The target was an AsnC-type helix-turn-helix domain-containing protein from Actinomycetes. Its binding site comprised a helical surface, a strand and the loop following that strand.

Target sequence: MPPRRRAAAPNASTAPLRDLTDVPAQSPPVPLDDVDRQILVLLSKDSRRSQRALARELGMSAPAVGERIARLERLGVIRGYGIALDWSAAGFPMTVYLTITAVQGYQQRELVEKLALIPELEGLDIVTGAIDMLARLRVRDHLHLRQLLMNHIWQIEGVQRTETMLSLVEIAPKNLVAELLSGPPG

Starting minibinder, 66 residues: SDKETERMMKILEEWLRHVPSMVEKIKKADGEIREEMIKKLIALLEGVAELSEELAERLKEQARRR

A model of the two together, with the target as the first chain:
Amino acid sequence: MPPRRRAAAPNASTAPLRDLTDVPAQSPPVPLDDVDRQILVLLSKDSRRSQRALARELGMSAPAVGERIARLERLGVIRGYGIALDWSAAGFPMTVYLTITAVQGYQQRELVEKLALIPELEGLDIVTGAIDMLARLRVRDHLHLRQLLMNHIWQIEGVQRTETMLSLVEIAPKNLVAELLSGPPG
Amino acid sequence: SDKETERMMKILEEWLRHVPSMVEKIKKADGEIREEMIKKLIALLEGVAELSEELAERLKEQARRR
Repeated sequence: MPPRRRAAAPNASTAPLRDLTDVPAQSPPVPLDDVDRQILVLLSKDSRRSQRALARELGMSAPAVGERIARLERLGVIRGYGIALDWSAAGFPMTVYLTITAVQGYQQRELVEKLALIPELEGLDIVTGAIDMLARLRVRDHLHLRQLLMNHIWQIEGVQRTETMLSLVEIAPKNLVAELLSGPPG
Repeated sequence: SDKETERMMKILEEWLRHVPSMVEKIKKADGEIREEMIKKLIALLEGVAELSEELAERLKEQARRR
């Protein structure tokens, strides 16, 4: 029973990366009916809700809710449960976006694997345009950032150059699950 | 050592380039957004000061060896 695990709401935009090699290629759409969407919205607001509480709100039996949740987990629609942190309160107030230009011909998978070993790396995208990758980092301060660049990131053979963008203000994230999945099914 | 000093110069140059952008954004901001931006400028200036001090010492040491 996933809600009994008492994890934070599964907001994919704020979930930490566990292992970049565990992130699959883009999944094909999974058909979601009205009940599936309602379960996801409710869990996004409080993932610690019990299956009984969900069942009462949805007019269903608890086993039926549990079966739906298990299916969503098996199909990978629910990727997991975690907590959402205030990173400033946790001692990592500095958010950095780093553009990365890779050495031409360097194996992309190898570069991704080396970057994934960096603990401060919150997210990594391979992007179109003049640069190759965009990384999001959580660091303590400018000394930490300098040491991370000089001692780790710039030592990676596949990294040709980087550019640093400092986040000045982080606008509060939306509950995207509620925004996108609360509408009529169509 | 000389490459490490060069990397430090590169970081300093990059961080200094952020200062005009931050000042411009602060001038256009108000309320809580402006306050948050000012906190970020203070942190950047403190980081620049620390890096500048360390870099100056390394450059002095290199000049003595010549």

On the target, His142, Leu145, Arg146, Leu149, Met150 and Trp154 formed the helical surface, Arg161 to Leu166 the strand, and Ser167 to Val169 the loop. The binder met this site with two helices. All structures were predicted, and all changes in binding were computed from those structures rather than measured.

R7M+I11M, when placed in the starting design, left predicted binding where it was. Both positions lay in the binder's first helix. Met7 rested against target Met150 and Trp154 as arginine had, while Met11 kept the contacts of isoleucine with target Arg146, Met150 and Trp154 and also reached Leu149. Binder Glu4, however, lost contact with Met150. The two flexible nonpolar side chains brought no net benefit, and the starting design remained the running best.

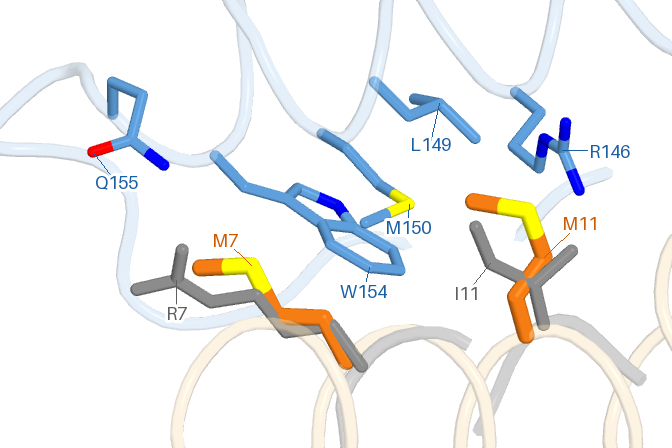
R7M+I11M near target Arg146, Leu149, Met150 and Trp154, with old side chains in gray, new ones in orange and target residues in blue. These views use one predicted model apiece and draw its polar contacts as dashes; a bond that most other predictions lack is treated as absent in the text.

The L51Y mutant was predicted to bind far more loosely than the running best. Leu51, in the binder's second helix, had lain against target Arg146, whereas the tyrosine mutant could not be placed with confidence. A large aromatic ring may not have fitted there, although no reliable structure was available to support that reading. Leu51 was retained.

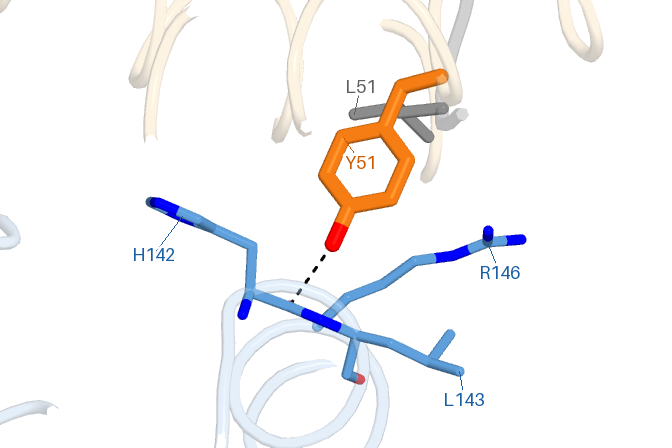
L51Y shown with target His142, Leu143 and Arg146.

Against the running best, the R7Q mutant won on predicted affinity. Glutamine touched the same target residues as arginine, Met150 and Trp154, and further along the first helix binder Met22 gained a contact with target Leu166. A shorter, neutral side chain may have suited the site better, but removing the charge had brought no gain in R7M+I11M, and the local contacts did not explain the difference. R7Q was carried forward.

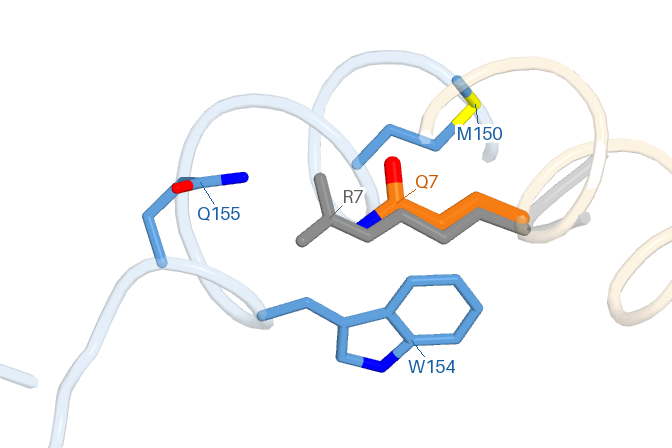
R7Q shown with target Met150, Trp154 and Gln155.

Once the binder acquired H18L, the complex was expected to be about as stable as before. His18, in the first helix, had hydrogen-bonded to the backbone of target Thr164 and leaned on Leu166. Leucine kept only the Leu166 contact, and binder Glu36 lost touch with target Val169. The histidine's hydrogen bond thus appeared dispensable, or replaceable by nonpolar packing. The mutation was not kept.

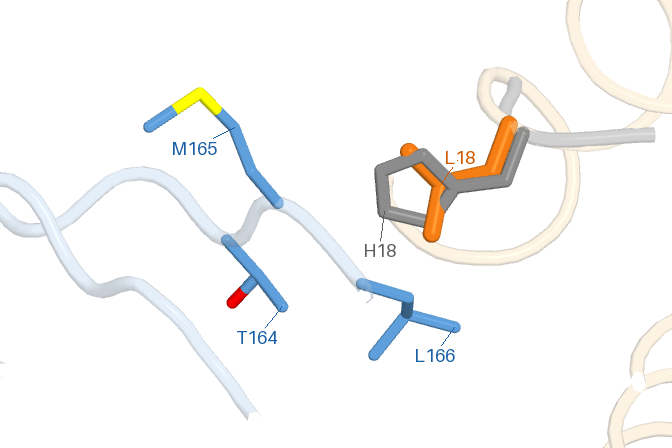
H18L beside target Thr164, Met165 and Leu166.

With K10Y+G47A, the binder was predicted to hold the target more firmly. In the first helix, Tyr10 preserved the lysine's contact with target Trp154 and added a hydrogen bond to the backbone of Thr162. In the second, Ala47 sat against target His142, which glycine had only grazed. Binder Trp15 lost its contact with target Leu145. Alanine can both fill a small gap and stabilize a helix relative to glycine, but this mutant could not assign the gain to either mutation. Both joined R7Q in the running best.

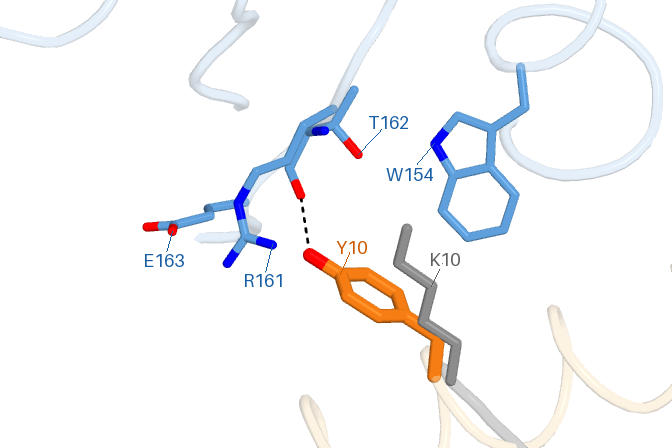
K10Y shown with target Trp154, Arg161, Thr162 and Glu163.

In this binder, K40L reduced computed binding. Lys40, in the second helix, had lain along target Leu168 and hydrogen-bonded to its backbone. Leucine preserved the nonpolar contact but had no side-chain donor for the bond. The penalty may have come from that loss, from placing a branched hydrophobic group beside the polar loop backbone, or from both together. Lys40 stayed.

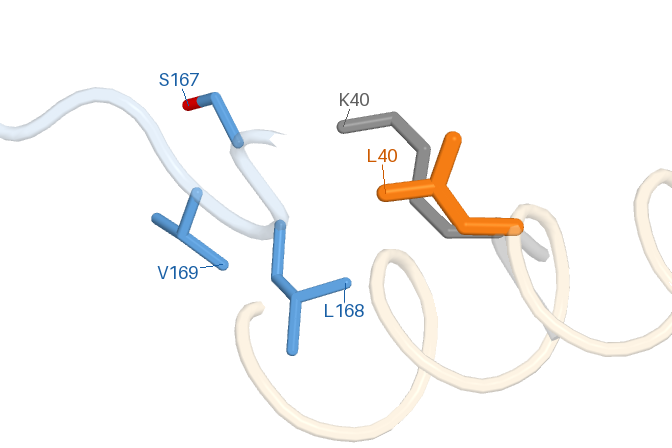
K40L beside target Ser167, Leu168 and Val169.

E14Q+A47S, when introduced into the running best, shifted predicted binding unfavorably. Glu14, in the binder's first helix, had nestled against target Thr164 and hydrogen-bonded to both its backbone and its side chain. Glutamine kept those bonds and added one to the backbone of target Thr162, but lost the packing. Binder Ser47 still touched target His142. Either the missing charge at position 14 or the added polarity at position 47 could have been responsible, and the extra hydrogen bond did not compensate. Neither mutation was adopted.

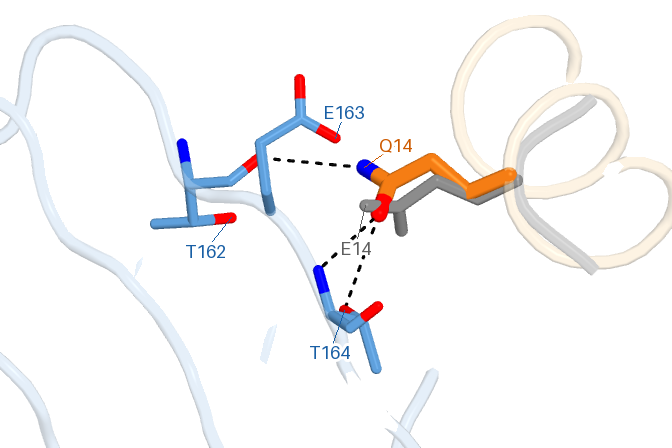
E14Q beside target Thr162, Glu163 and Thr164.

The Y10L mutant was computed to be on par with the running best. Leucine only brushed target Trp154 and could not make the tyrosine's hydrogen bond to Thr162. Those interactions therefore seemed to contribute little, which suggested that the earlier gain from K10Y+G47A owed more to Ala47 or to the removal of Lys10. Tyr10 remained in the binder.

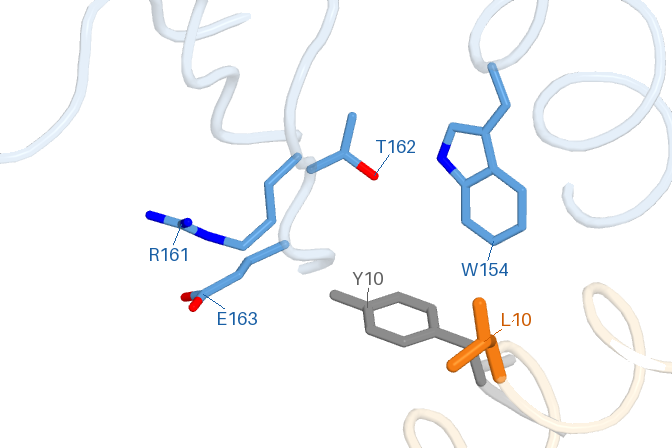
Y10L shown with target Trp154, Arg161, Thr162 and Glu163.

Against the running best, the L51I mutant tied on predicted affinity. Isoleucine lay against target Arg146 just as leucine had. Taken with L51Y, this suggested that the position accepted different branching in an aliphatic side chain of the same size much more readily than a larger ring. The running best was unchanged.

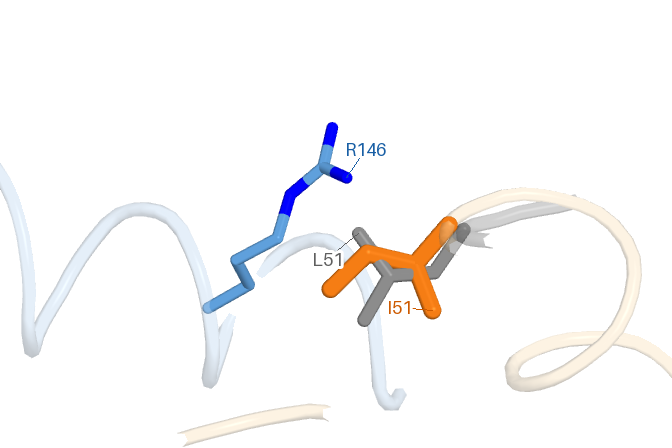
L51I beside target Arg146.

After the binder acquired M8V, the modelled complex was about as stable as before. Valine, although shorter, still reached target Met150 from the first helix. Elsewhere, binder Arg58 came close to target Arg146, a potentially repulsive pairing of positive charges that produced no evident net cost. Met8 was kept, though its full length seemed unnecessary.

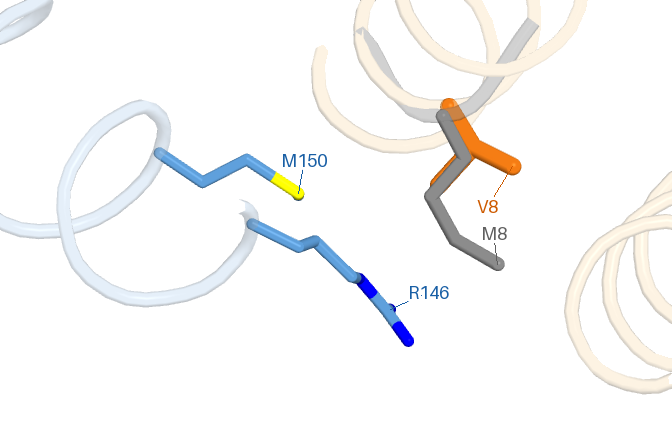
M8V shown with target Arg146 and Met150.

With E4D+E36Q, the binder was expected to hold the target just as firmly. Asp4, near the start of the first helix, maintained the contact with target Met150, and Gln36, in the second helix, maintained the one with target Val169. Neither glutamate had formed a salt bridge to the target, which may explain why shortening one and neutralizing the other was tolerated. The pair was not carried forward.

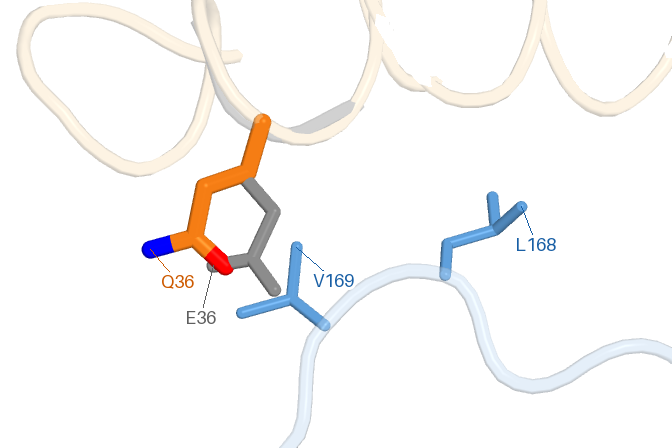
E36Q beside target Leu168 and Val169.

In this binder, L44T boosted predicted binding. Leu44, in the second helix, had made a nonpolar contact with target His142, and threonine replaced it with a hydrogen bond. The histidine ring carries nitrogens that can donate or accept such bonds, so a small hydroxyl-bearing side chain plausibly complemented it better than a bulkier hydrocarbon. L44T was added to the running best.

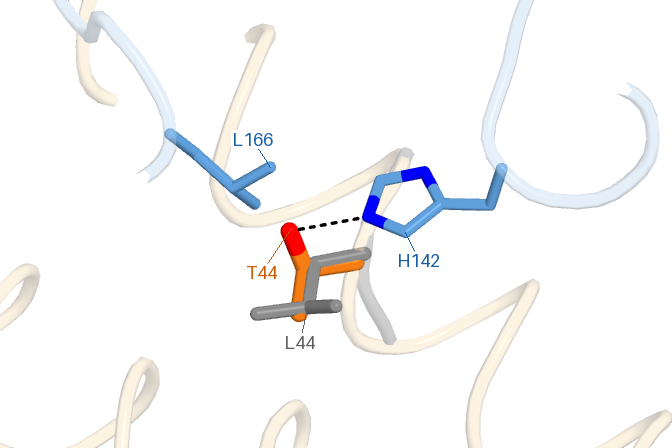
L44T shown with target His142 and Leu166.

E14L, when placed in the running best, caused a large unfavorable shift in predicted binding. Leucine still touched target Thr164 but bonded to neither its backbone nor its side chain. The effects spread: binder Tyr10 lost its bond to target Thr162, binder Glu4 left target Met150, and binder Trp15 traded target Arg146 for Leu145. A new contact between binder Met37 and target Leu168 did not make up the loss. The hydrogen bonds of Glu14 appeared to anchor the first helix against the strand, and the mutation was discarded.

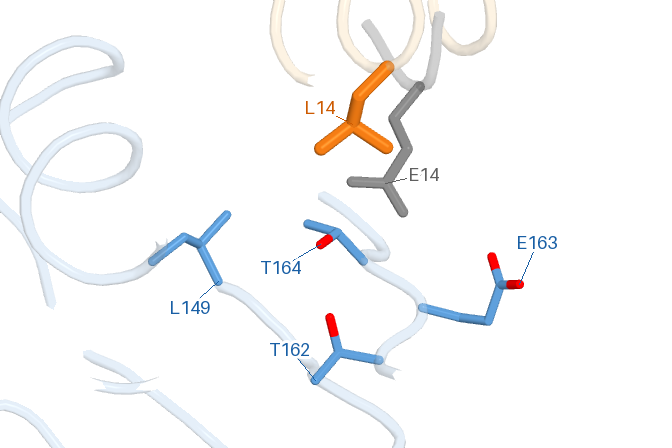
E14L shown with target Leu149, Thr162, Glu163 and Thr164.

The I11L+E50D mutant was predicted to bind about as tightly as the running best. Binder Leu11 stayed against target Arg146, Met150 and Trp154, but gave up the Leu149 contact that isoleucine made in this background. Position 50, in the second helix, had no consistent contact with the target as either glutamate or aspartate. Neither conservative mutation was kept.

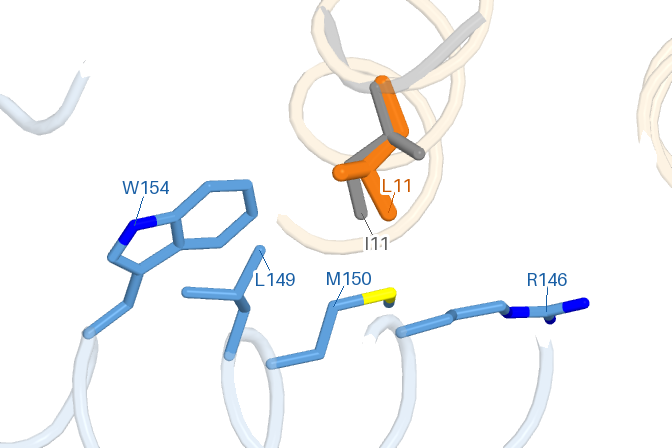
I11L shown with target Arg146, Leu149, Met150 and Trp154.

Against the running best, the I11L+E36A mutant drew level on computed affinity. Binder Leu11 again lost only target Leu149, while position 36 merely skimmed target Leu168 and Val169, whether it held glutamate or alanine. The result was consistent with some freedom of shape at position 11 and a peripheral role for position 36. The running best stood.

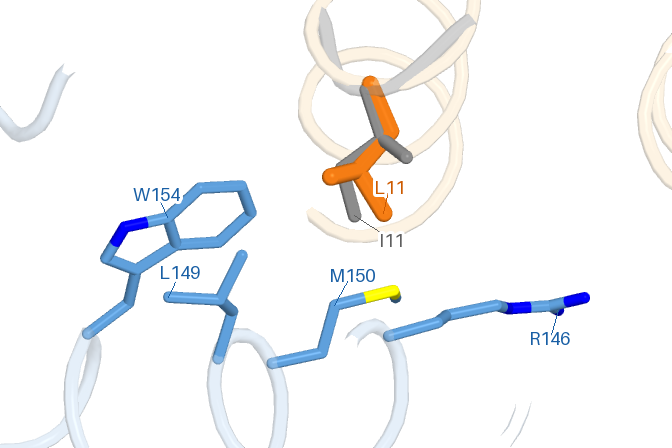
I11L, from the I11L+E36A mutant, among target Arg146, Leu149, Met150 and Trp154.

When the binder acquired M22I+K40A, the predicted stability of the complex was essentially unchanged. Ile22 took over the methionine's contact with target Leu168. Ala40 hardly reached that residue and lacked the lysine's hydrogen bonds to the backbone of target Ser167 and Leu168. Lost hydrogen bonding alone was therefore an unconvincing explanation for K40L, and leucine itself may have fitted poorly. The accompanying M22I and the presence of binder Thr44 limited that comparison. Met22 and Lys40 were retained.

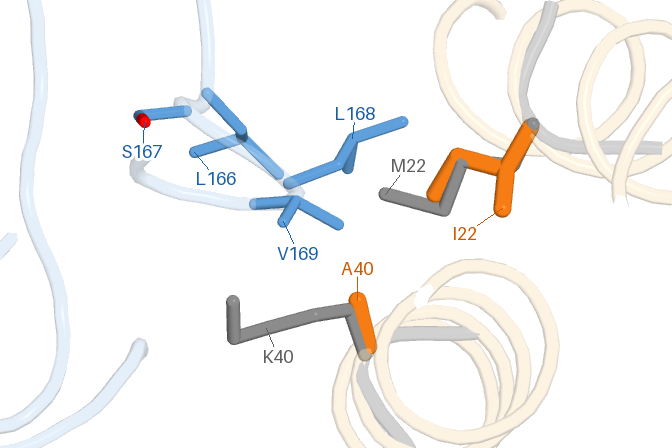
M22I+K40A beside target Leu166, Ser167, Leu168 and Val169.

With E4R+H18Y, the modelled binder held the target less firmly. Arg4 kept the contact with target Met150 and added a hydrogen bond to Asn151. Tyr18 still touched target Thr164 and bonded to its backbone, but no longer met Leu166. Because the tolerated H18L had done the reverse, keeping Leu166 and losing the bond, packing may have mattered more at this position. The charge reversal at position 4 could equally have been the cause. Neither mutation was adopted.

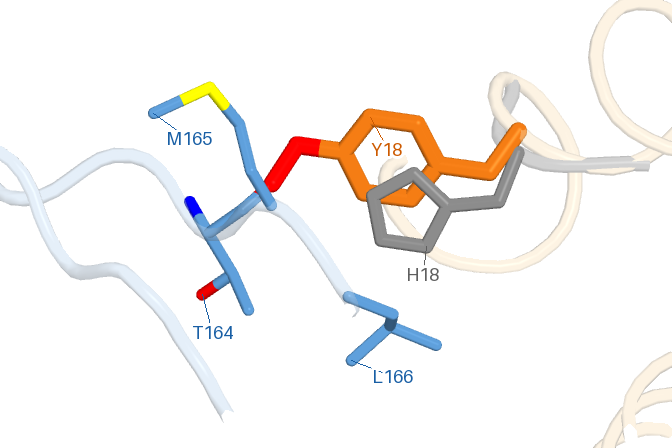
H18Y beside target Thr164, Met165 and Leu166.

The best design overall carried R7Q+K10Y+L44T+G47A. It was predicted to bind far better than the starting design, and its interface was modelled with confidence.

Final sequence: SDKETEQMMYILEEWLRHVPSMVEKIKKADGEIREEMIKKLIATLEAVAELSEELAERLKEQARRR

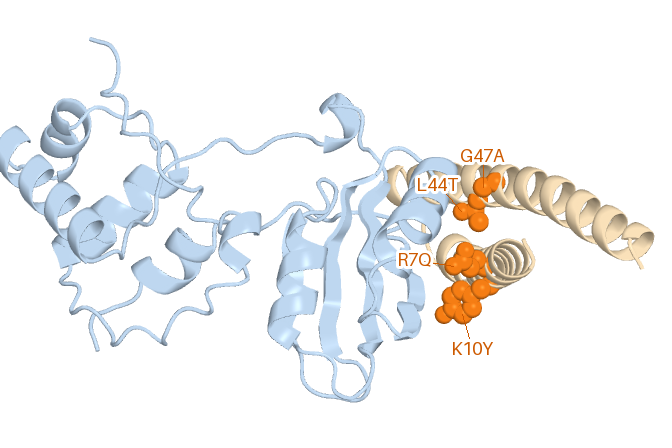
The whole final complex, with the target in pale blue, the binder in pale orange and the side chains of R7Q+K10Y+L44T+G47A as orange spheres.

Overall, the predictions favored a binder that combined nonpolar packing with a few well-placed polar groups. At the target strand, they favored binder Glu14 hydrogen-bonded to Thr164, and possibly a residue at position 18 able to reach Leu166. Around target His142, they favored small side chains: threonine at position 44 as a hydrogen-bond partner and, less certainly, alanine at position 47. Target Arg146 was met by leucine or isoleucine at position 51, together with packing from binder Trp15 and a salt bridge from binder Glu54, two residues that were never varied. The patch around target Met150 and Trp154 was covered by neutral Gln7 and by hydrophobic residues at binder positions 8, 10 and 11, whose exact shapes seemed to matter little. Binder Met22, Met37 and Lys40 lined the target loop.

The predictions argued most strongly against leucine at position 14 and tyrosine at position 51, and also against leucine at position 40 and the pairs E14Q+A47S and E4R+H18Y. Neither added hydrophobicity nor an added hydrogen bond reliably improved computed binding, which appeared to depend on matching each side chain's size and polarity to the part of the target it faced.